Q: The target is the bacterial flagellar protein FlbD: MIRLTRLNGKEYVLNALLIESLEATPDTMITLINGKKFVIRESIPEVIHTLKEFYRDINAIKASIIQHTEIEKGGMENG

The starting nanobody, numbered sequentially along its chain, is: QVQLVETGGGLVQTGGSLRLSCKASGRTLYIIFMGWFRQAPGKERDFVAKINVILGIPTYADSVKGRFTISRDNASNMVYLLMNNLKPEDTAVYYCAALDIFNLYLRPEGGFAYWGQGTQVTVSS

All structures and binding outcomes here are computed, not measured.

What does Y105W do in the binder's CDR3?

A: Predicted binding is unchanged, so the starting design stays. Tyrosine lies against target E23, A24 and I44, while tryptophan keeps I44 and trades the others for L22. The larger ring seems to shift the contact without adding value.

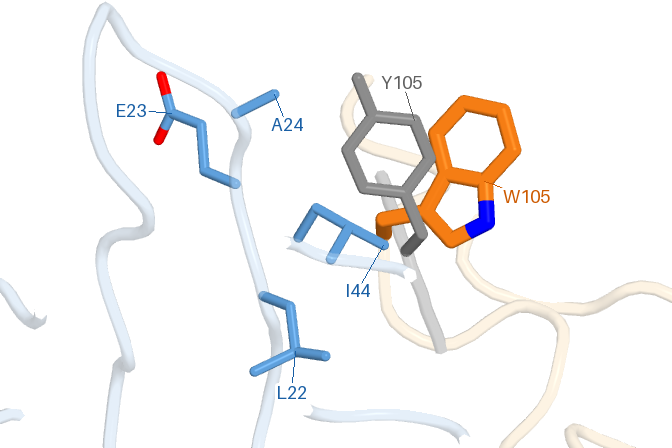
Y105W beside target L22, E23, A24 and I44, with the old side chain gray, the new one orange and target residues blue. In every panel, a dashed line is a polar contact in that particular model; only those that persist from model to model count as bonds in the text.

Q: How about L55F/F102I, in CDR2 and CDR3?

A: Predicted binding is reduced, and the pair is dropped. Binder L55 originally touches target L17, and F102 touches target K52. The variant has no reliable pose, so neither substitution can be singled out.

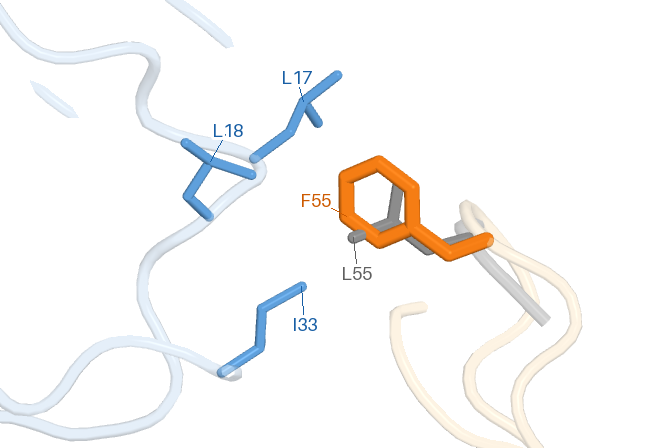
L55F with target L17, L18 and I33.

Q: And I54K/F102W, in the same loops?

A: This pair is predicted to stabilize the complex and becomes the best design so far. Lysine keeps isoleucine's contacts with target L17 and Y55, plausibly through its long hydrocarbon stem. Tryptophan retains target K52 and also reaches I48 on the same helix. Binder L29 gains contact with target Y55 but loses its backbone hydrogen bond to target N59. The broader ring may help, though the credit belongs to the pair.

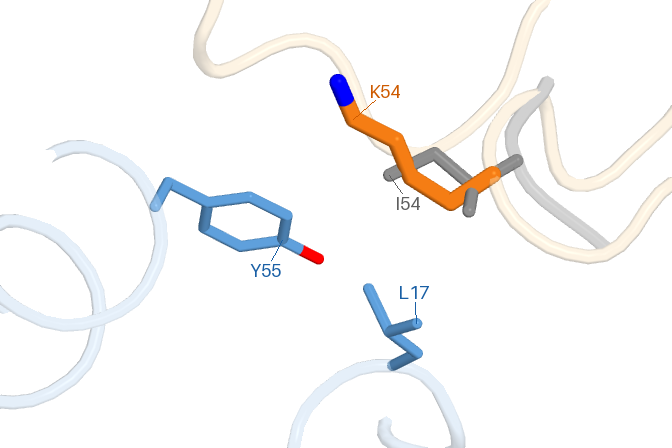
I54K with target L17 and Y55.

Q: What happens when L55F alone is added to that design?

A: Predicted binding falls sharply, and leucine stays. It sits against target L17 and I33, whereas the phenylalanine variant cannot be placed with confidence. A rigid ring may fit poorly between these aliphatic side chains.

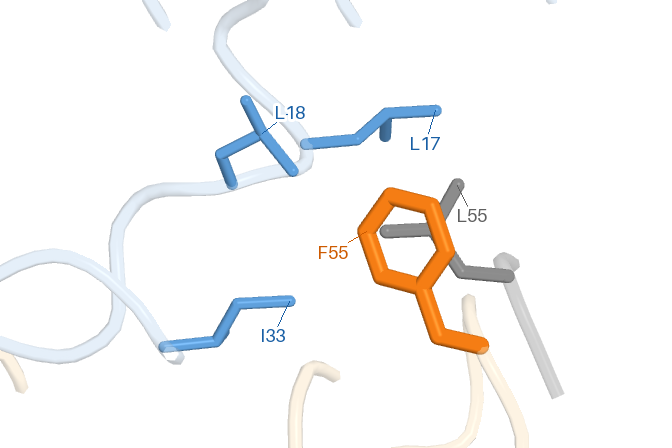
L55F near target L17, L18 and I33.

Q: What about I32V in CDR1?

A: Predicted binding is improved, and V32 joins the best design so far. Both side chains rest on target Y55, and binder L55 now also meets target L18. Removing a little bulk may let the neighboring loops settle more closely.

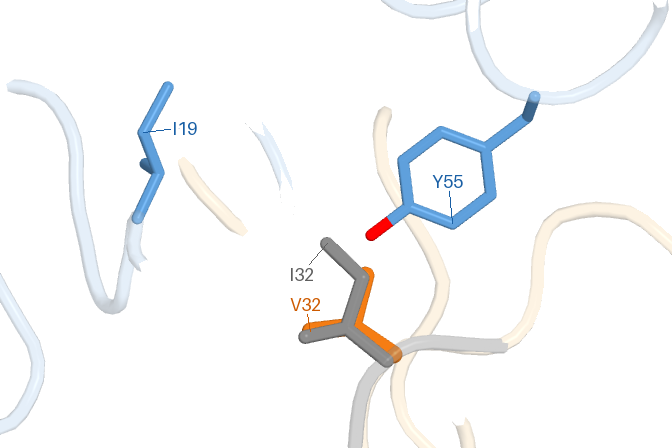
I32V with target I19 and Y55.

Q: How does V32R/I101E, in CDR1 and CDR3, fare?

A: It is predicted to destabilize the complex severely and is discarded. Binder V32 and I101 both cover target Y55, with I101 also touching L51 and K52. No dependable pose remains. Burying charges on this largely nonpolar helix face is probably costly, though either substitution could be responsible.

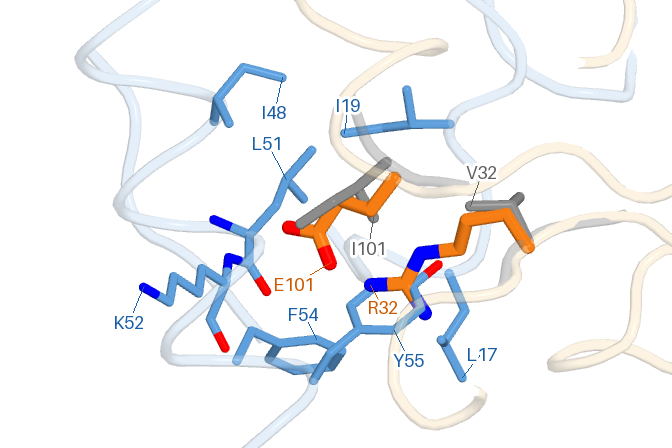
V32R/I101E laid onto the earlier design's pose, with target L17, I19, I48, L51, K52, F54 and Y55.

Q: And F33V/I101V, in those same loops?

A: Predicted binding is reduced, so neither is kept. Binder position 33 still touches target E20, and position 101 still meets target L51, K52 and Y55. Binder I57 picks up target I33, but W102 loses target I48. The smaller side chains may fill the interface less completely.

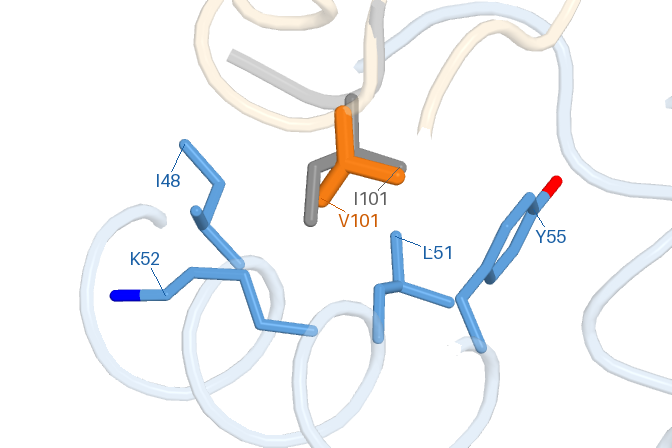
I101V with target I48, L51, K52 and Y55.

Q: What does L104W do in CDR3?

A: It brings a large drop in predicted binding and is set aside. Leucine lies on target L22, and their backbones share a hydrogen bond. Tryptophan spreads across target I19, E20, S21, L22 and L51 and hydrogen bonds to the E20 backbone, but the bond to L22 disappears. Pairing with this target strand may matter more than covering extra surface.

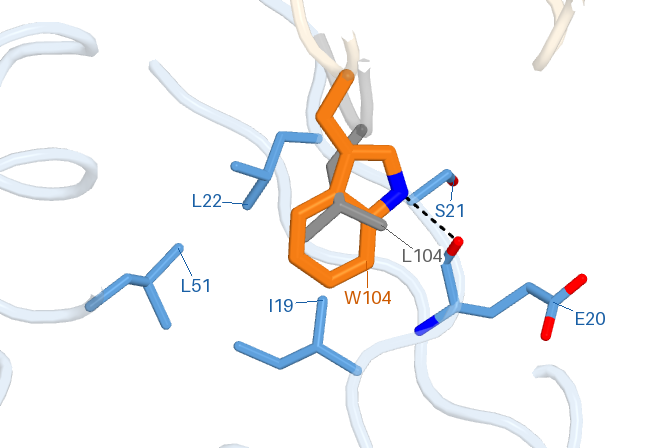
L104W with target I19, E20, S21, L22 and L51.

Q: What about I101F?

A: Predicted binding is greatly reduced, and isoleucine remains. The ring touches the same target residues, L51, K52 and Y55. Binder L106 gains contacts with target S21 and E23 and a backbone hydrogen bond with L22, but binder Y30 loses target K52. The extra bulk may disturb the fit along the helix.

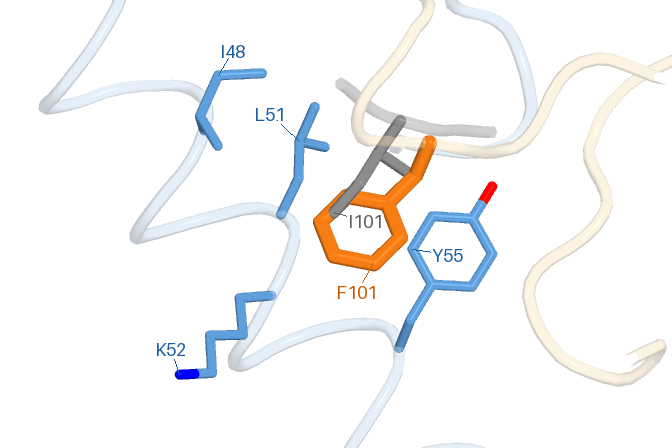
I101F with target I48, L51, K52 and Y55.

Q: How does L55V compare in CDR2?

A: It is predicted to destabilize the complex and is not kept. Leucine reaches target L17 and L18, while the shorter valine reaches only L17. Binder L106 again engages target S21, L22 and E23, without rescuing the variant. Since phenylalanine also fares poorly, this position appears to need leucine's reach and shape.

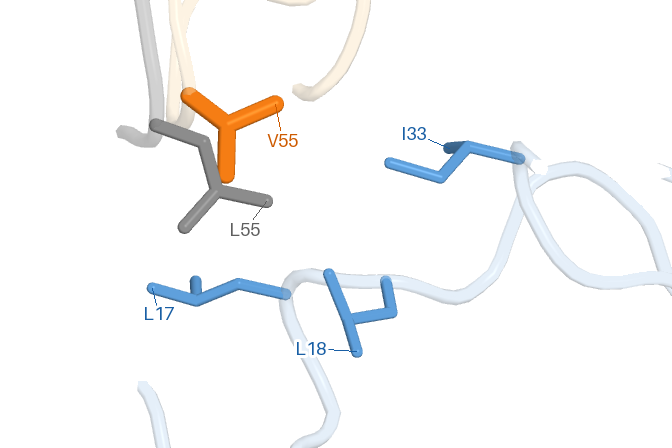
L55V with target L17, L18 and I33.

Q: And Y105P in CDR3?

A: Predicted binding improves, making this the best design so far. Tyrosine touches target L22 and I44, whereas proline sits against the helix residues I44 and I48. Binder L106 gains contact with target S21 and a backbone hydrogen bond with L22. That bond also appears in poorer variants, so it is not sufficient by itself. Proline may help by stiffening the loop while offering a compact nonpolar surface.

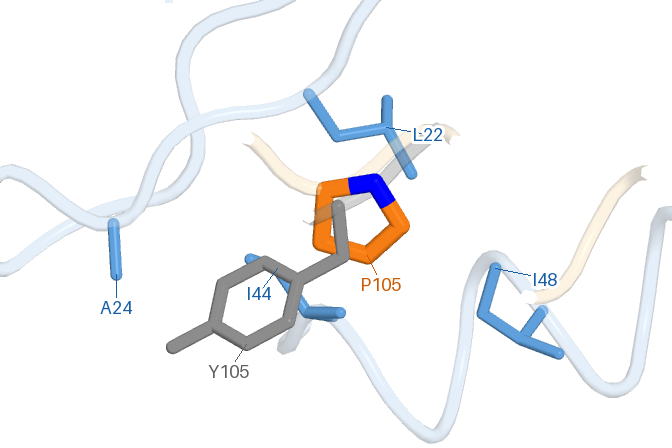
Y105P with target L22, A24, I44 and I48.

Q: What does L106D do next door?

A: Predicted binding is much weaker, so leucine is retained. It lies along target S21 and E23 while its backbone bonds to L22, and the aspartate variant has no trustworthy pose. Aspartate removes nonpolar surface and could repel the similarly charged E23.

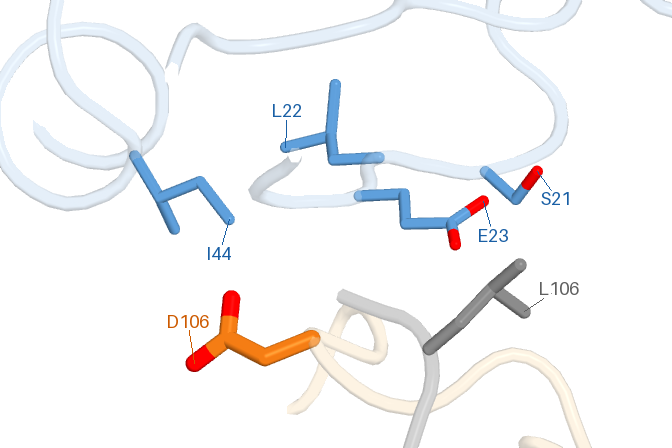
L106D laid onto the earlier design's pose, with target S21, L22, E23 and I44.

Q: How about L29S in CDR1?

A: Predicted binding is essentially unchanged, and the design keeps leucine. Either residue touches target N59, which suggests this contact does not need a large hydrophobic side chain.

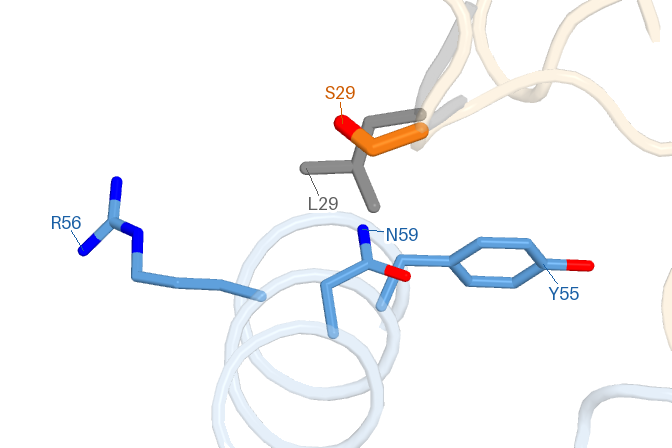
L29S with target Y55, R56 and N59.

Q: And Y30K/P105F, in CDR1 and CDR3?

A: The pair is predicted to destabilize the complex strongly and is dropped. Binder Y30 rests on target K52 and Y55, and P105 on target I44 and I48. The variant's placement is uncertain. Lysine might repel K52, and phenylalanine frees the backbone that proline restrains, but their effects cannot be separated.

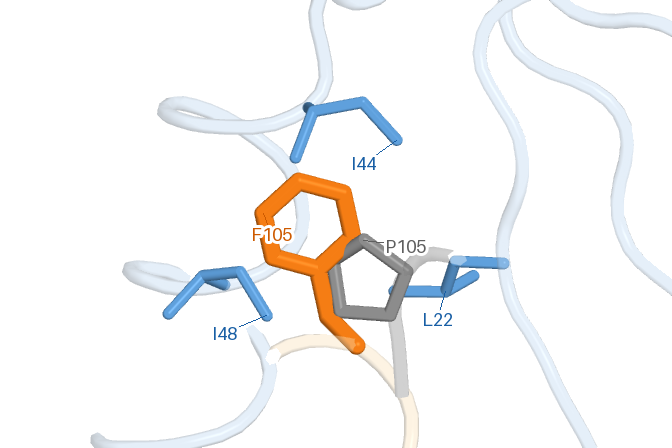
P105F with target L22, I44 and I48.

Q: What about Y30R by itself?

A: Predicted binding is heavily reduced, so tyrosine stays. Its ring lies against target K52 and Y55, and with arginine no convincing pose emerges. Losing the aromatic surface and bringing positive charge near K52 could both contribute.

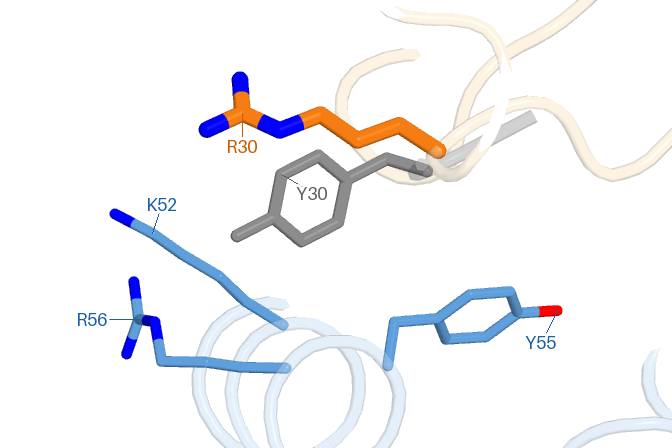
Y30R with target K52, Y55 and R56.

Q: How does I31F/K54Y, in CDR1 and CDR2, turn out?

A: It reduces predicted binding and is not carried forward. Binder position 31 only grazes target Y55 with either side chain. Tyrosine at binder position 54 keeps target L17 and Y55 and adds I58, so the contacts do not explain the decline.

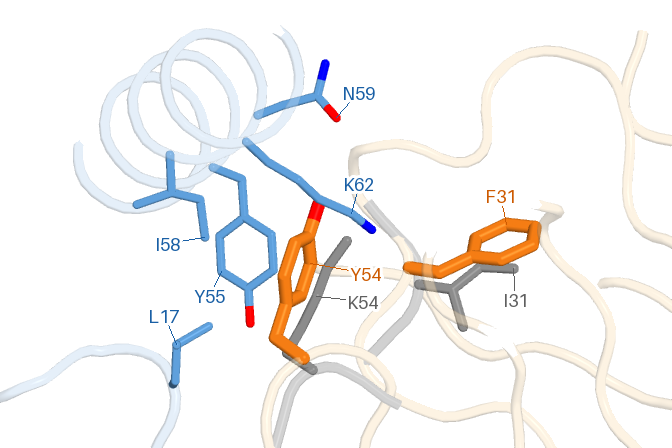
I31F/K54Y with target L17, Y55, I58, N59 and K62.

Q: What does F33Y do in CDR1?

A: Predicted binding is reduced, and phenylalanine is kept. It touches target E20 and I33, while tyrosine retains only E20. Binder N52 also loses its hydrogen bond to the backbone of target L17. The added hydroxyl may displace the ring and unsettle the adjacent CDR2.

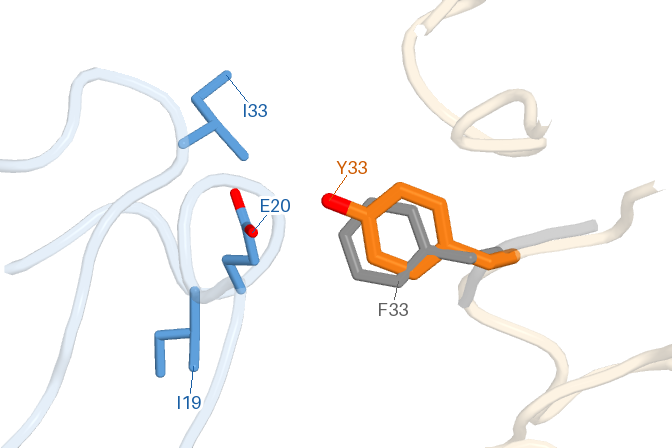
F33Y with target I19, E20 and I33.

Q: And L29N/I31W, both in CDR1?

A: This variant is predicted to destabilize the complex and is left out. Binder N29 keeps the contact with target N59 and adds a backbone hydrogen bond to it, and binder K54 also hydrogen bonds to N59. Tryptophan, like isoleucine, only brushes target Y55. These contacts give no clear reason for the loss.

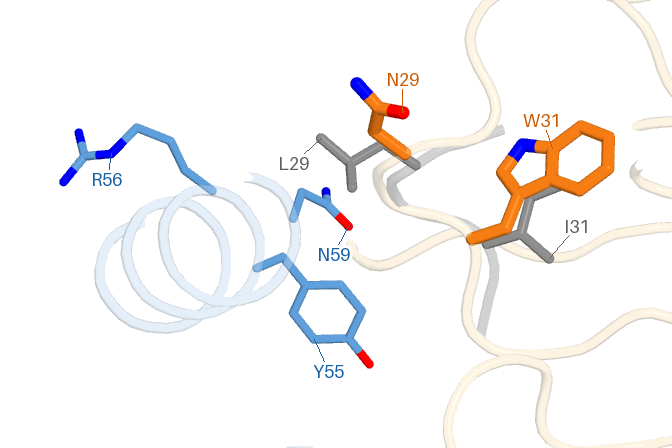
L29N/I31W with target Y55, R56 and N59.

Q: Which design is best overall?

A: The one carrying I32V/I54K/F102W/Y105P. Its predicted binding is greatly improved over the start, and its modelled interface is moderately confident.

Its sequence is: QVQLVETGGGLVQTGGSLRLSCKASGRTLYIVFMGWFRQAPGKERDFVAKINVKLGIPTYADSVKGRFTISRDNASNMVYLLMNNLKPEDTAVYYCAALDIWNLPLRPEGGFAYWGQGTQVTVSS

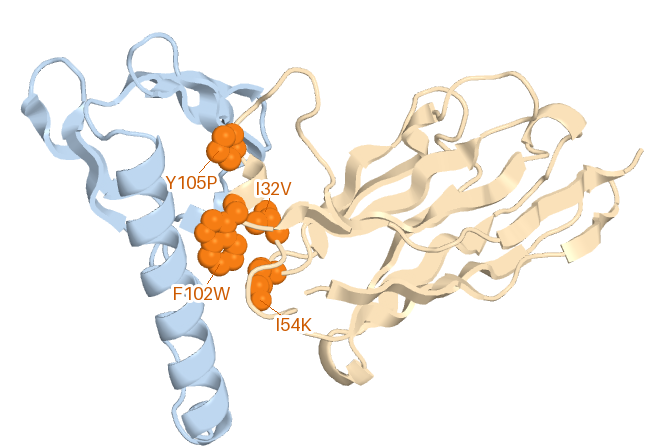
The final complex, with the target pale blue, the binder pale orange and side chains that differ from the start as orange spheres.

Q: What does this target want from a binder?

A: The predictions favor close, mostly nonpolar packing along the target helix from I44 to Y55. On the binder, that means aromatic Y30, small V32, medium-sized I101 and compact P105, along with W102, whose benefit is seen only together with K54.

They also favor pairing with the target's strand, where binder L104 and L106 form backbone hydrogen bonds with L22. Nearby, binder L55 fits target L17 and L18, and binder F33 and I57 meet target I33. Binder K50 forms a salt bridge with target E20 and binder N52 bonds to the target L17 backbone, though neither is varied. Binder position 29 tolerates serine.

The predictions disfavor larger rings at binder positions 55, 101 and 104, valine at 55, tyrosine at 33, arginine at 30 and aspartate at 106. Charge is not ruled out everywhere, as binder K54 shows, but well-fitted side chains appear to matter more than added bulk or extra contacts.